Client: The target is ribosomal silencing factor RsfS, with this sequence: MDSRQATFAAANAAEAKKSLSTVVLDVRQVTLIADYFVIAGGDSTNQVRAIVDSVDEALSKLGYRQRSIEGKADGRWVLLDYGDIIVHVLHEKERNFYKLEQFWNNGLIVPKVEWERSE

The starting nanobody, numbered sequentially along its chain, is: EVQLVESGGGVVQPGGSLRLSCAASGFILRLFAMYWYRQAAGIERELIASILVNGGISYVDSVKGRFTISRDNSENTMYLQMNSLRAEDTGLYYCARGTREESWLGLPPDPETLYWGQGTLVTVSS

Folding the sequences together gives this model.
Amino acid sequence: MDSRQATFAAANAAEAKKSLSTVVLDVRQVTLIADYFVIAGGDSTNQVRAIVDSVDEALSKLGYRQRSIEGKADGRWVLLDYGDIIVHVLHEKERNFYKLEQFWNNGLIVPKVEWERSE
Amino acid sequence: EVQLVESGGGVVQPGGSLRLSCAASGFILRLFAMYWYRQAAGIERELIASILVNGGISYVDSVKGRFTISRDNSENTMYLQMNSLRAEDTGLYYCARGTREESWLGLPPDPETLYWGQGTLVTVSS
């Protein structure tokens, strides 16, 4: 499976659970740890966990196995490792405070129009 | 269940070499900032080497050119190659893992929040 298309599926899975601000970063020229980061946010710890479950279901259907997960029980910042794709799902407080995408801003933001599923 | 186990310490003559290992379990090493610290008797722990999530490596001046930090992601293990050892390198050597925040936001390590191993003793004596 193409990691770009799988990344878009993860981003759309987060949007299906009403992620507050989904960002896709192309990091292939920035770091060796992955091809893409997905950063999503929920307004409650339950929504964060729901987003995590939605992302995992979508990527599992595409053959991406979760290699590790940190922070799910707490629901404040969940880090998911799918190898070429790293997904961060944060509670809105942590999302707004840390602004993770700004720290990694030397990656290329993939515009939402490129990944968002309109159907 | 985060665990870090250092090994490879020992007694060596000045000018000698040692290779320390830090075996990690309970987490995936490549996703976190990793550090080596050392502690000589009567002195605070000193950060001596770091390897960051993006692969960035840094050293304290006193070890530059002599020590090399590396990692083997397939073995989930970090290493410290120590060459041209000196008497002042004697001490307990600790590996440490940064928090998620430190690792993904590029924050400097805070010894109060790091996950620590138990240490391995290095003695450089003539």

Consultant: The structures and effects discussed here are computed predictions rather than measurements, and real binding may differ.

Client: How does the binder's W104L variant stack up against the starting sequence on binding?

Consultant: Far behind it, by prediction. Binder W104, in CDR3, lies against a largely hydrophobic patch that includes target I33, F37, W77, L79, I86, H88 and the target's own W104, with which it also makes a backbone hydrogen bond. With leucine, the nanobody cannot be placed reliably on the target. Leucine is hydrophobic too, but probably too small to span what the indole ring covers. The starting sequence remains the parent sequence, on which the next candidate is built.

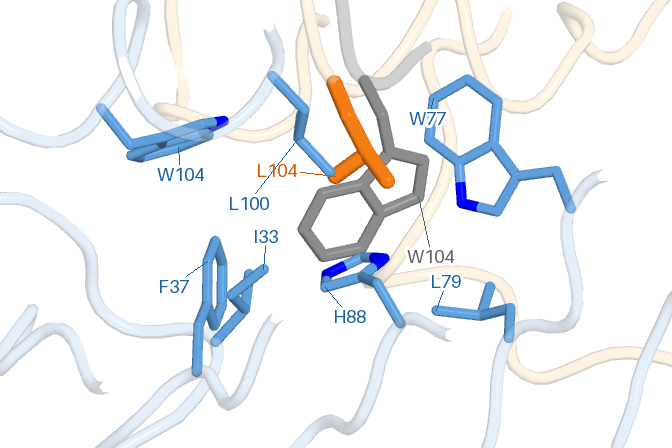
Binder edit W104L is shown among target I33, F37, W77, L79 and W104, with the old side chain gray, the new one orange and target residues blue. These views use one predicted model apiece and draw its polar contacts as dashes; the text goes by what most predictions agree on, which may be fewer bonds.

Client: What would you expect I28N to do to the strength of binding, if anything?

Consultant: Probably strengthen it. Binder I28, in CDR1, rests on target S68, whereas asparagine only grazes target R67, S68 and D81. Nearby, binder L31 gains contact with target I86. A polar side chain may suit these polar neighbors better and let the loop settle. I28N joins the parent sequence.

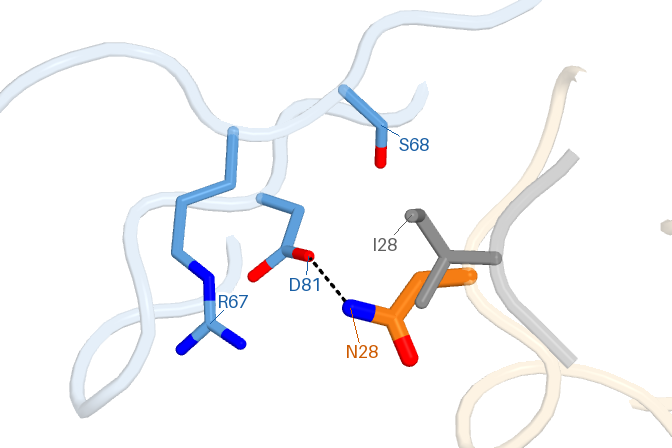
Binder edit I28N is shown beside target R67, S68 and D81.

Client: Describe how the R100K/D110N candidate binds compared with the parent sequence.

Consultant: It is predicted to bind more tightly. Both edits are in CDR3. Lysine does what arginine does, hydrogen bonding to the backbone of target W77 and lying against W77 and L79, while binder position 110 has no lasting contact either way. New hydrogen bonds link binder N28 to target S68 and binder E101 to target Y98. The edited residues' own contacts do not explain the gain, and neither edit can be credited alone. Both carry forward.

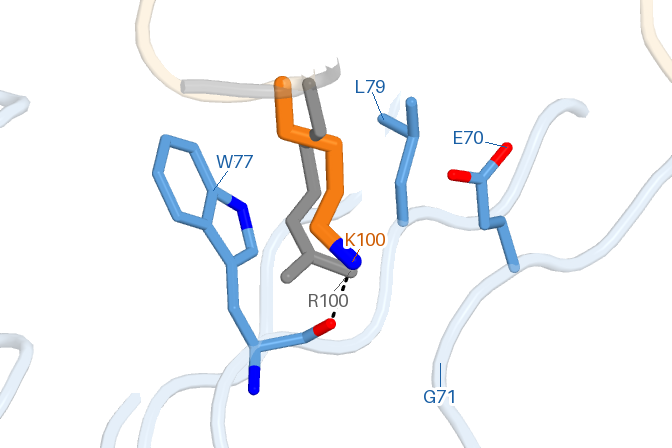
Binder edit R100K is shown with target E70, G71, W77 and L79.

Client: Is the effect of R97H/K100Y on affinity positive, negative, or null?

Consultant: Strongly negative, in the prediction. In the parent sequence, R97 of CDR3 forms a salt bridge with target E70, and K100 sits on target W77 and L79. The candidate has no dependable binding geometry, so its contacts are unknown. Histidine, shorter and mostly neutral, would be a poor partner for E70, but the bulky tyrosine could also contribute. Neither edit is kept.

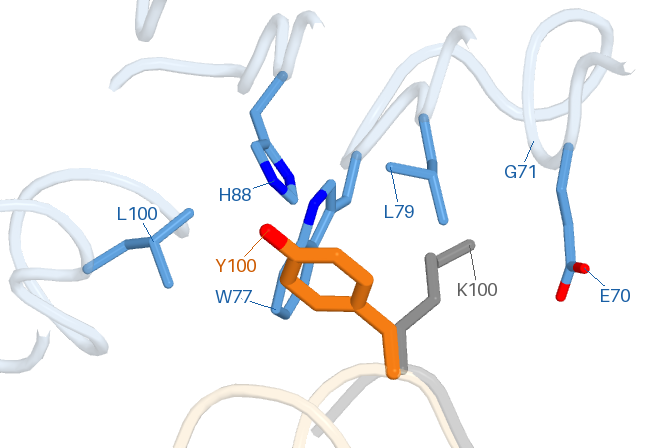
Binder edit K100Y is overlaid on the earlier design's pose, near target E70, W77, L79 and H88.

Client: Would R97Y/L105M be a gain or a loss for binding?

Consultant: A large predicted loss. Tyrosine cannot supply the charge that binder R97 offers target E70, and methionine replaces a CDR3 leucine nestled against target W77, Y98 and L100. Again, no trustworthy arrangement emerges. Losing the salt bridge is a plausible cause, though the effect of L105M cannot be separated out. The parent sequence stands.

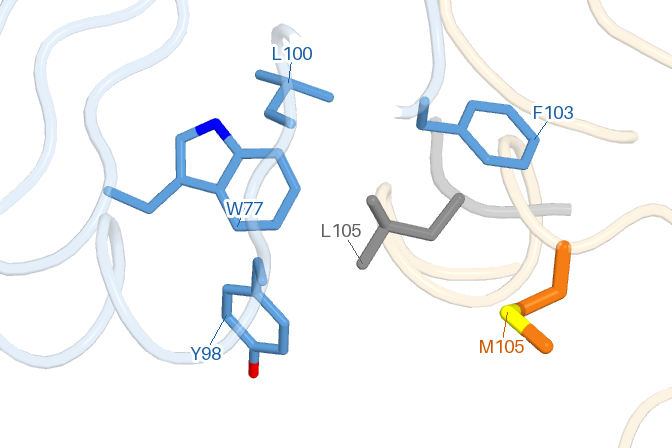
Binder edit L105M is overlaid on the earlier design's pose, near target W77, Y98, L100 and F103.

Client: True or false: compared with the parent sequence, F27L/R97Y changes binding very little.

Consultant: False; predicted binding deteriorates sharply. Binder position 27, in CDR1, has no persistent contact before or after, and Y97 loses the link to target E70. Binder N28, L31 and F32 also lose contacts with target S68, I86 and E70, respectively. New CDR2 contacts with target T31 and W104 do not compensate, and the edits are dropped. Each candidate lacking R97 carries a second edit, but their shared decline suggests that the salt bridge anchors the interface.

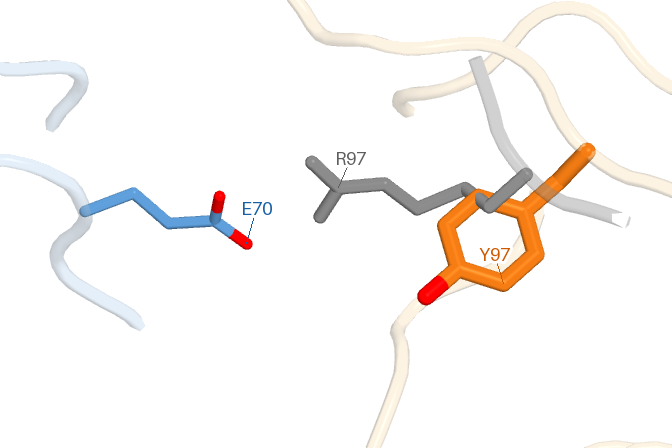
Binder edit R97Y is shown with target E70.

Client: How does L31R stack up against the parent sequence?

Consultant: Far behind it in predicted binding. Binder L31, in CDR1, touches target D81 and I86. Arginine might seem a natural partner for D81, yet the candidate cannot be positioned with confidence. A long, charged side chain probably fits poorly beside the hydrophobic I86. Leucine stays.

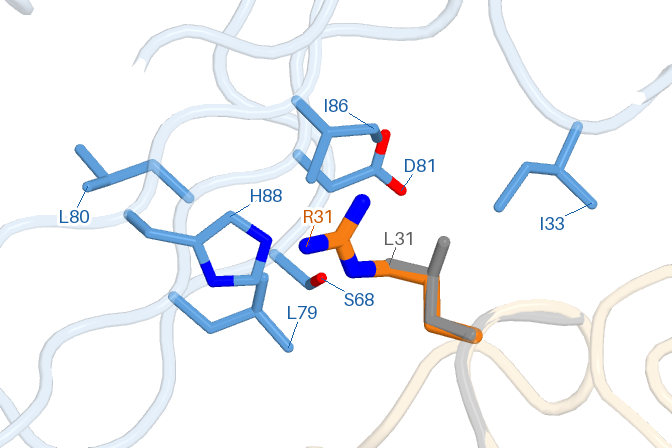
Binder edit L31R is overlaid on the earlier design's pose, among target I33, L79, D81 and I86.

Client: What would you expect A33S/V53I/K100I to do to binding?

Consultant: Probably strengthen it. Binder I100 gives up lysine's hydrogen bond to the target W77 backbone, but packs against target E70 as well as W77 and L79. In CDR2, I53 reaches target I33 and W104, where the parent's valine meets only W104. Binder position 33 makes no steady contact either way. Hydrogen bonds from binder N28 and E101 disappear too, so nonpolar packing may matter more than those bonds, although this candidate isolates no single edit. All three enter the parent sequence.

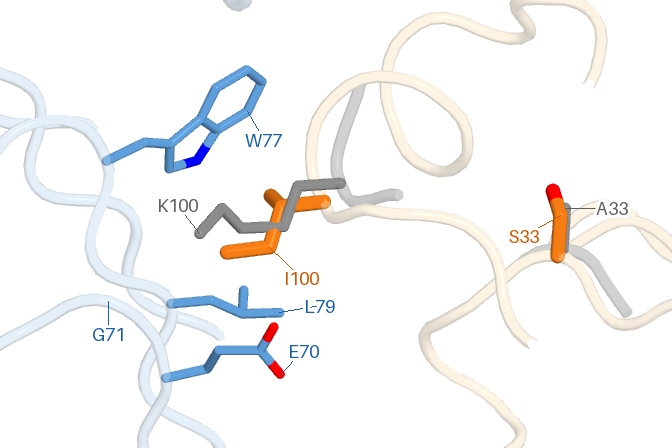
Binder edits K100I and A33S are shown with target E70, G71, W77 and L79.

Client: Describe how I100M/W104T binds compared with the parent sequence.

Consultant: It is expected to bind much more weakly. Methionine keeps the same target partners as I100. Threonine, however, retains only target W77 and L100 from the tryptophan's broad patch and loses the backbone hydrogen bond, while binder L105 slips off target W77. Together with W104L, this points to the missing tryptophan as the likely cause. Neither edit is kept.

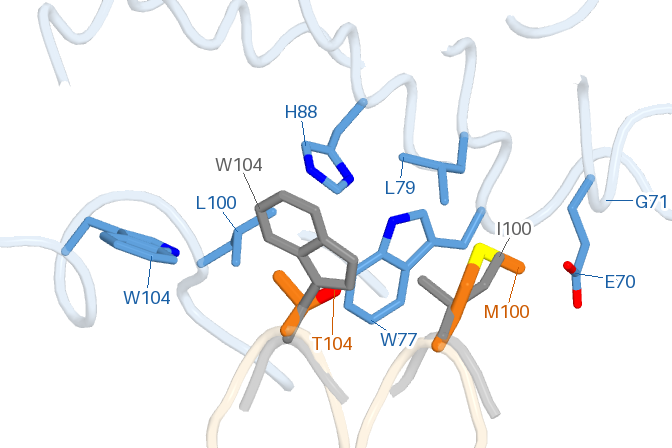
Binder edits W104T and I100M are shown with target E70, W77, L79, H88, L100 and W104.

Client: Is the effect of R30N/I53L on affinity positive, negative, or null?

Consultant: About null, as modelled. Binder R30, in CDR1, forms a salt bridge with target D81 and hydrogen bonds to the backbone of target I33 and G83, whereas asparagine merely brushes I33. Arginine also sits near the positive target R67, so relief of that repulsion may offset the lost bonds. Binder L53 keeps the contacts with target I33 and W104. The parent sequence is unchanged.

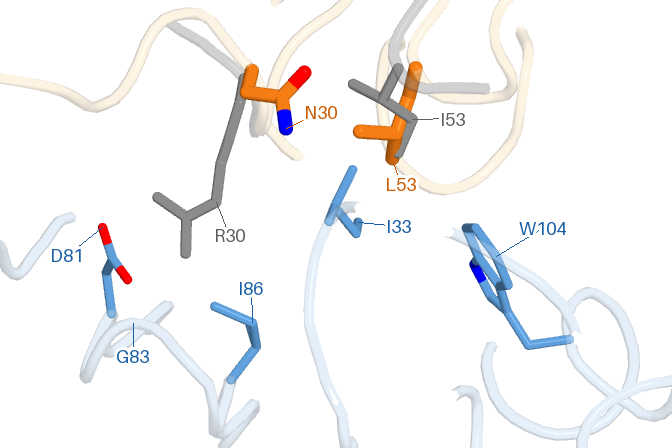
Binder edits R30N and I53L are shown with target I33, D81, G83, I86 and W104.

Client: Would N28T/S33V be a gain or a loss for binding?

Consultant: Neither, by prediction. Binder T28 hydrogen bonds to target S68 and D81, where asparagine only skims D81. Binder position 33 still has no stable contact, and I100 loses touch with target L79. Hydrogen bonds often bring little net benefit when they replace bonds to water, which may apply here. These edits are left out.

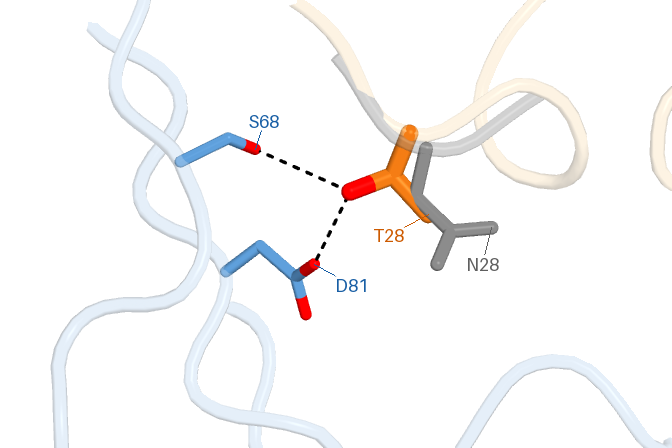
Binder edit N28T is shown with target S68 and D81.

Client: True or false: I53V changes binding very little.

Consultant: True, according to the prediction. Valine still reaches target I33 and W104, although binder L31 loses target I86 and binder I100 loses target L79. This reversal suggests that the earlier gain from A33S/V53I/K100I owes little to V53I. Of the other two, K100I is the likelier contributor because it touches the target, but it is not isolated. The parent sequence keeps I53.

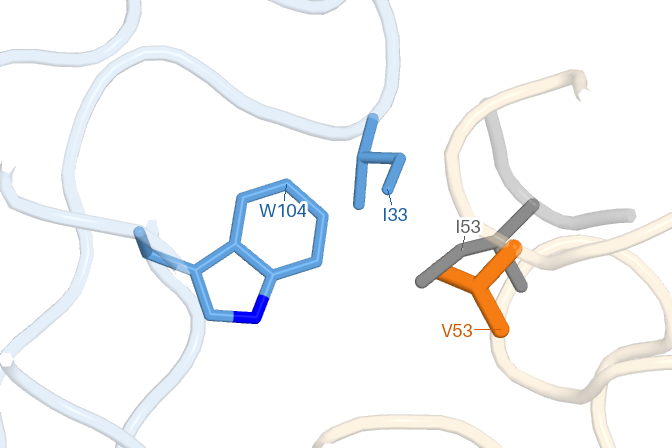
Binder edit I53V is shown with target I33 and W104.

Client: How does L31N stack up against the parent sequence?

Consultant: Behind it in computed binding. Binder L31 now lies against target L79, D81 and I86. Asparagine keeps the first two and adds a hydrogen bond to D81, but lets go of I86. Binder R30 also loses its bond to the target G83 backbone, and binder F32 comes away from target L79. As with L31R, a polar group seems a poor exchange for hydrophobic packing, so leucine stays.

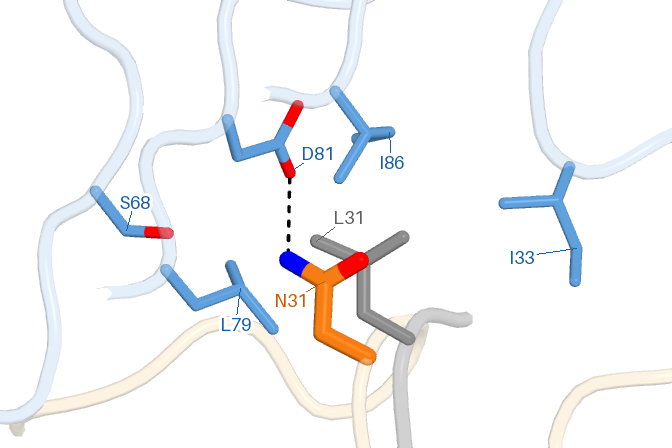
Binder edit L31N is shown with target I33, S68, L79, D81 and I86.

Client: What would you expect R30V/L31F/W104I to do to binding?

Consultant: Probably weaken it greatly. Binder V30 touches target I33 without arginine's polar bonds, and F31 meets target I33, D81 and I86. Binder I104 keeps target F37, H88 and W104, along with the backbone hydrogen bond, but no longer reaches I33, W77, L79, I86 or L100. Added contacts from binder L52 and N54 around target F103 do not make up the difference. Shrinking binder position 104 is again the main suspect, though the other edits may contribute. None carries forward.

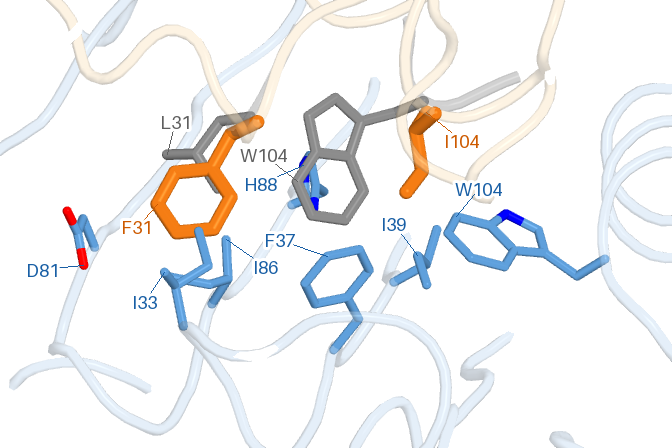
Binder edits W104I and L31F are shown with the old binder overlaid on the new pose, near target I33, F37, D81, I86, H88 and W104.

Client: Describe how I53M/E101L binds compared with the parent sequence.

Consultant: It is predicted to bind about equally well. Methionine covers target I33 and W104 just as isoleucine does. In CDR3, L101 keeps the glutamate's contact with target W77 and adds target Y98, while binder W104 loses touch with W77. The charge at binder position 101 appears dispensable in this pairing. The parent sequence stays as it is.

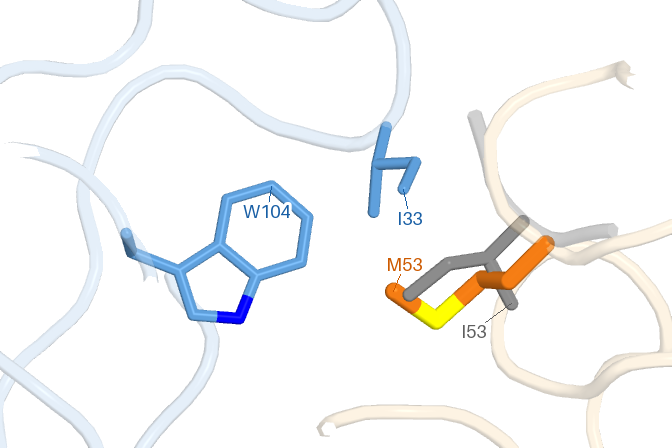
Binder edit I53M is shown with target I33 and W104.

Client: Which design comes out best overall?

Consultant: The current parent sequence, which carries I28N/A33S/V53I/R100I/D110N relative to the start. Its predicted binding is far better than the starting nanobody's, and its interface is modelled with confidence. Its sequence is: EVQLVESGGGVVQPGGSLRLSCAASGFNLRLFSMYWYRQAAGIERELIASILINGGISYVDSVKGRFTISRDNSENTMYLQMNSLRAEDTGLYYCARGTIEESWLGLPPNPETLYWGQGTLVTVSS

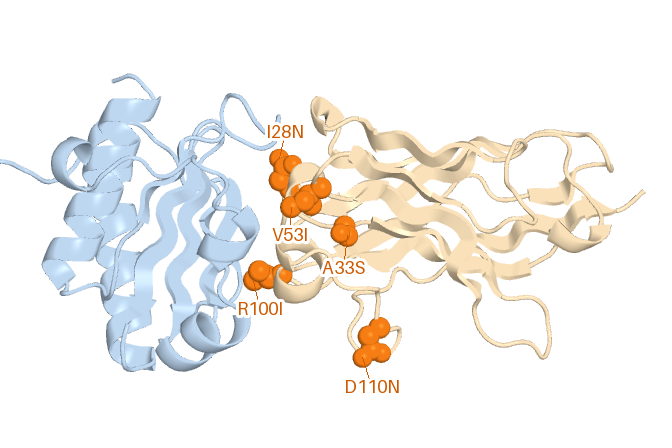
The whole final complex is shown with the target pale blue, the binder pale orange and side chains that differ from the start as orange spheres.

Client: What does this target want from a binder?

Consultant: The predictions favor tryptophan at binder position 104, spread across the hydrophobic patch around target F37, W77, L79 and I86. They also favor arginine at binder position 97, paired with target E70, and leucine at 31, against target L79, D81 and I86. Around these, the best design places F32 by target E70 and L79, I100 on target E70, W77 and L79, and L105 on target W77 and L100, though their separate contributions are unresolved.

Other binder positions look more forgiving. Position 53 accepts valine, isoleucine, leucine or methionine against target I33 and W104. Position 28 does well with a small polar residue, and the charges at 30 and 101 appear replaceable.

The predictions argue against shrinking binder W104, replacing R97, or making position 31 polar or charged. Above all, they favor preserving hydrophobic coverage and the salt bridge to target E70 over collecting extra hydrogen bonds.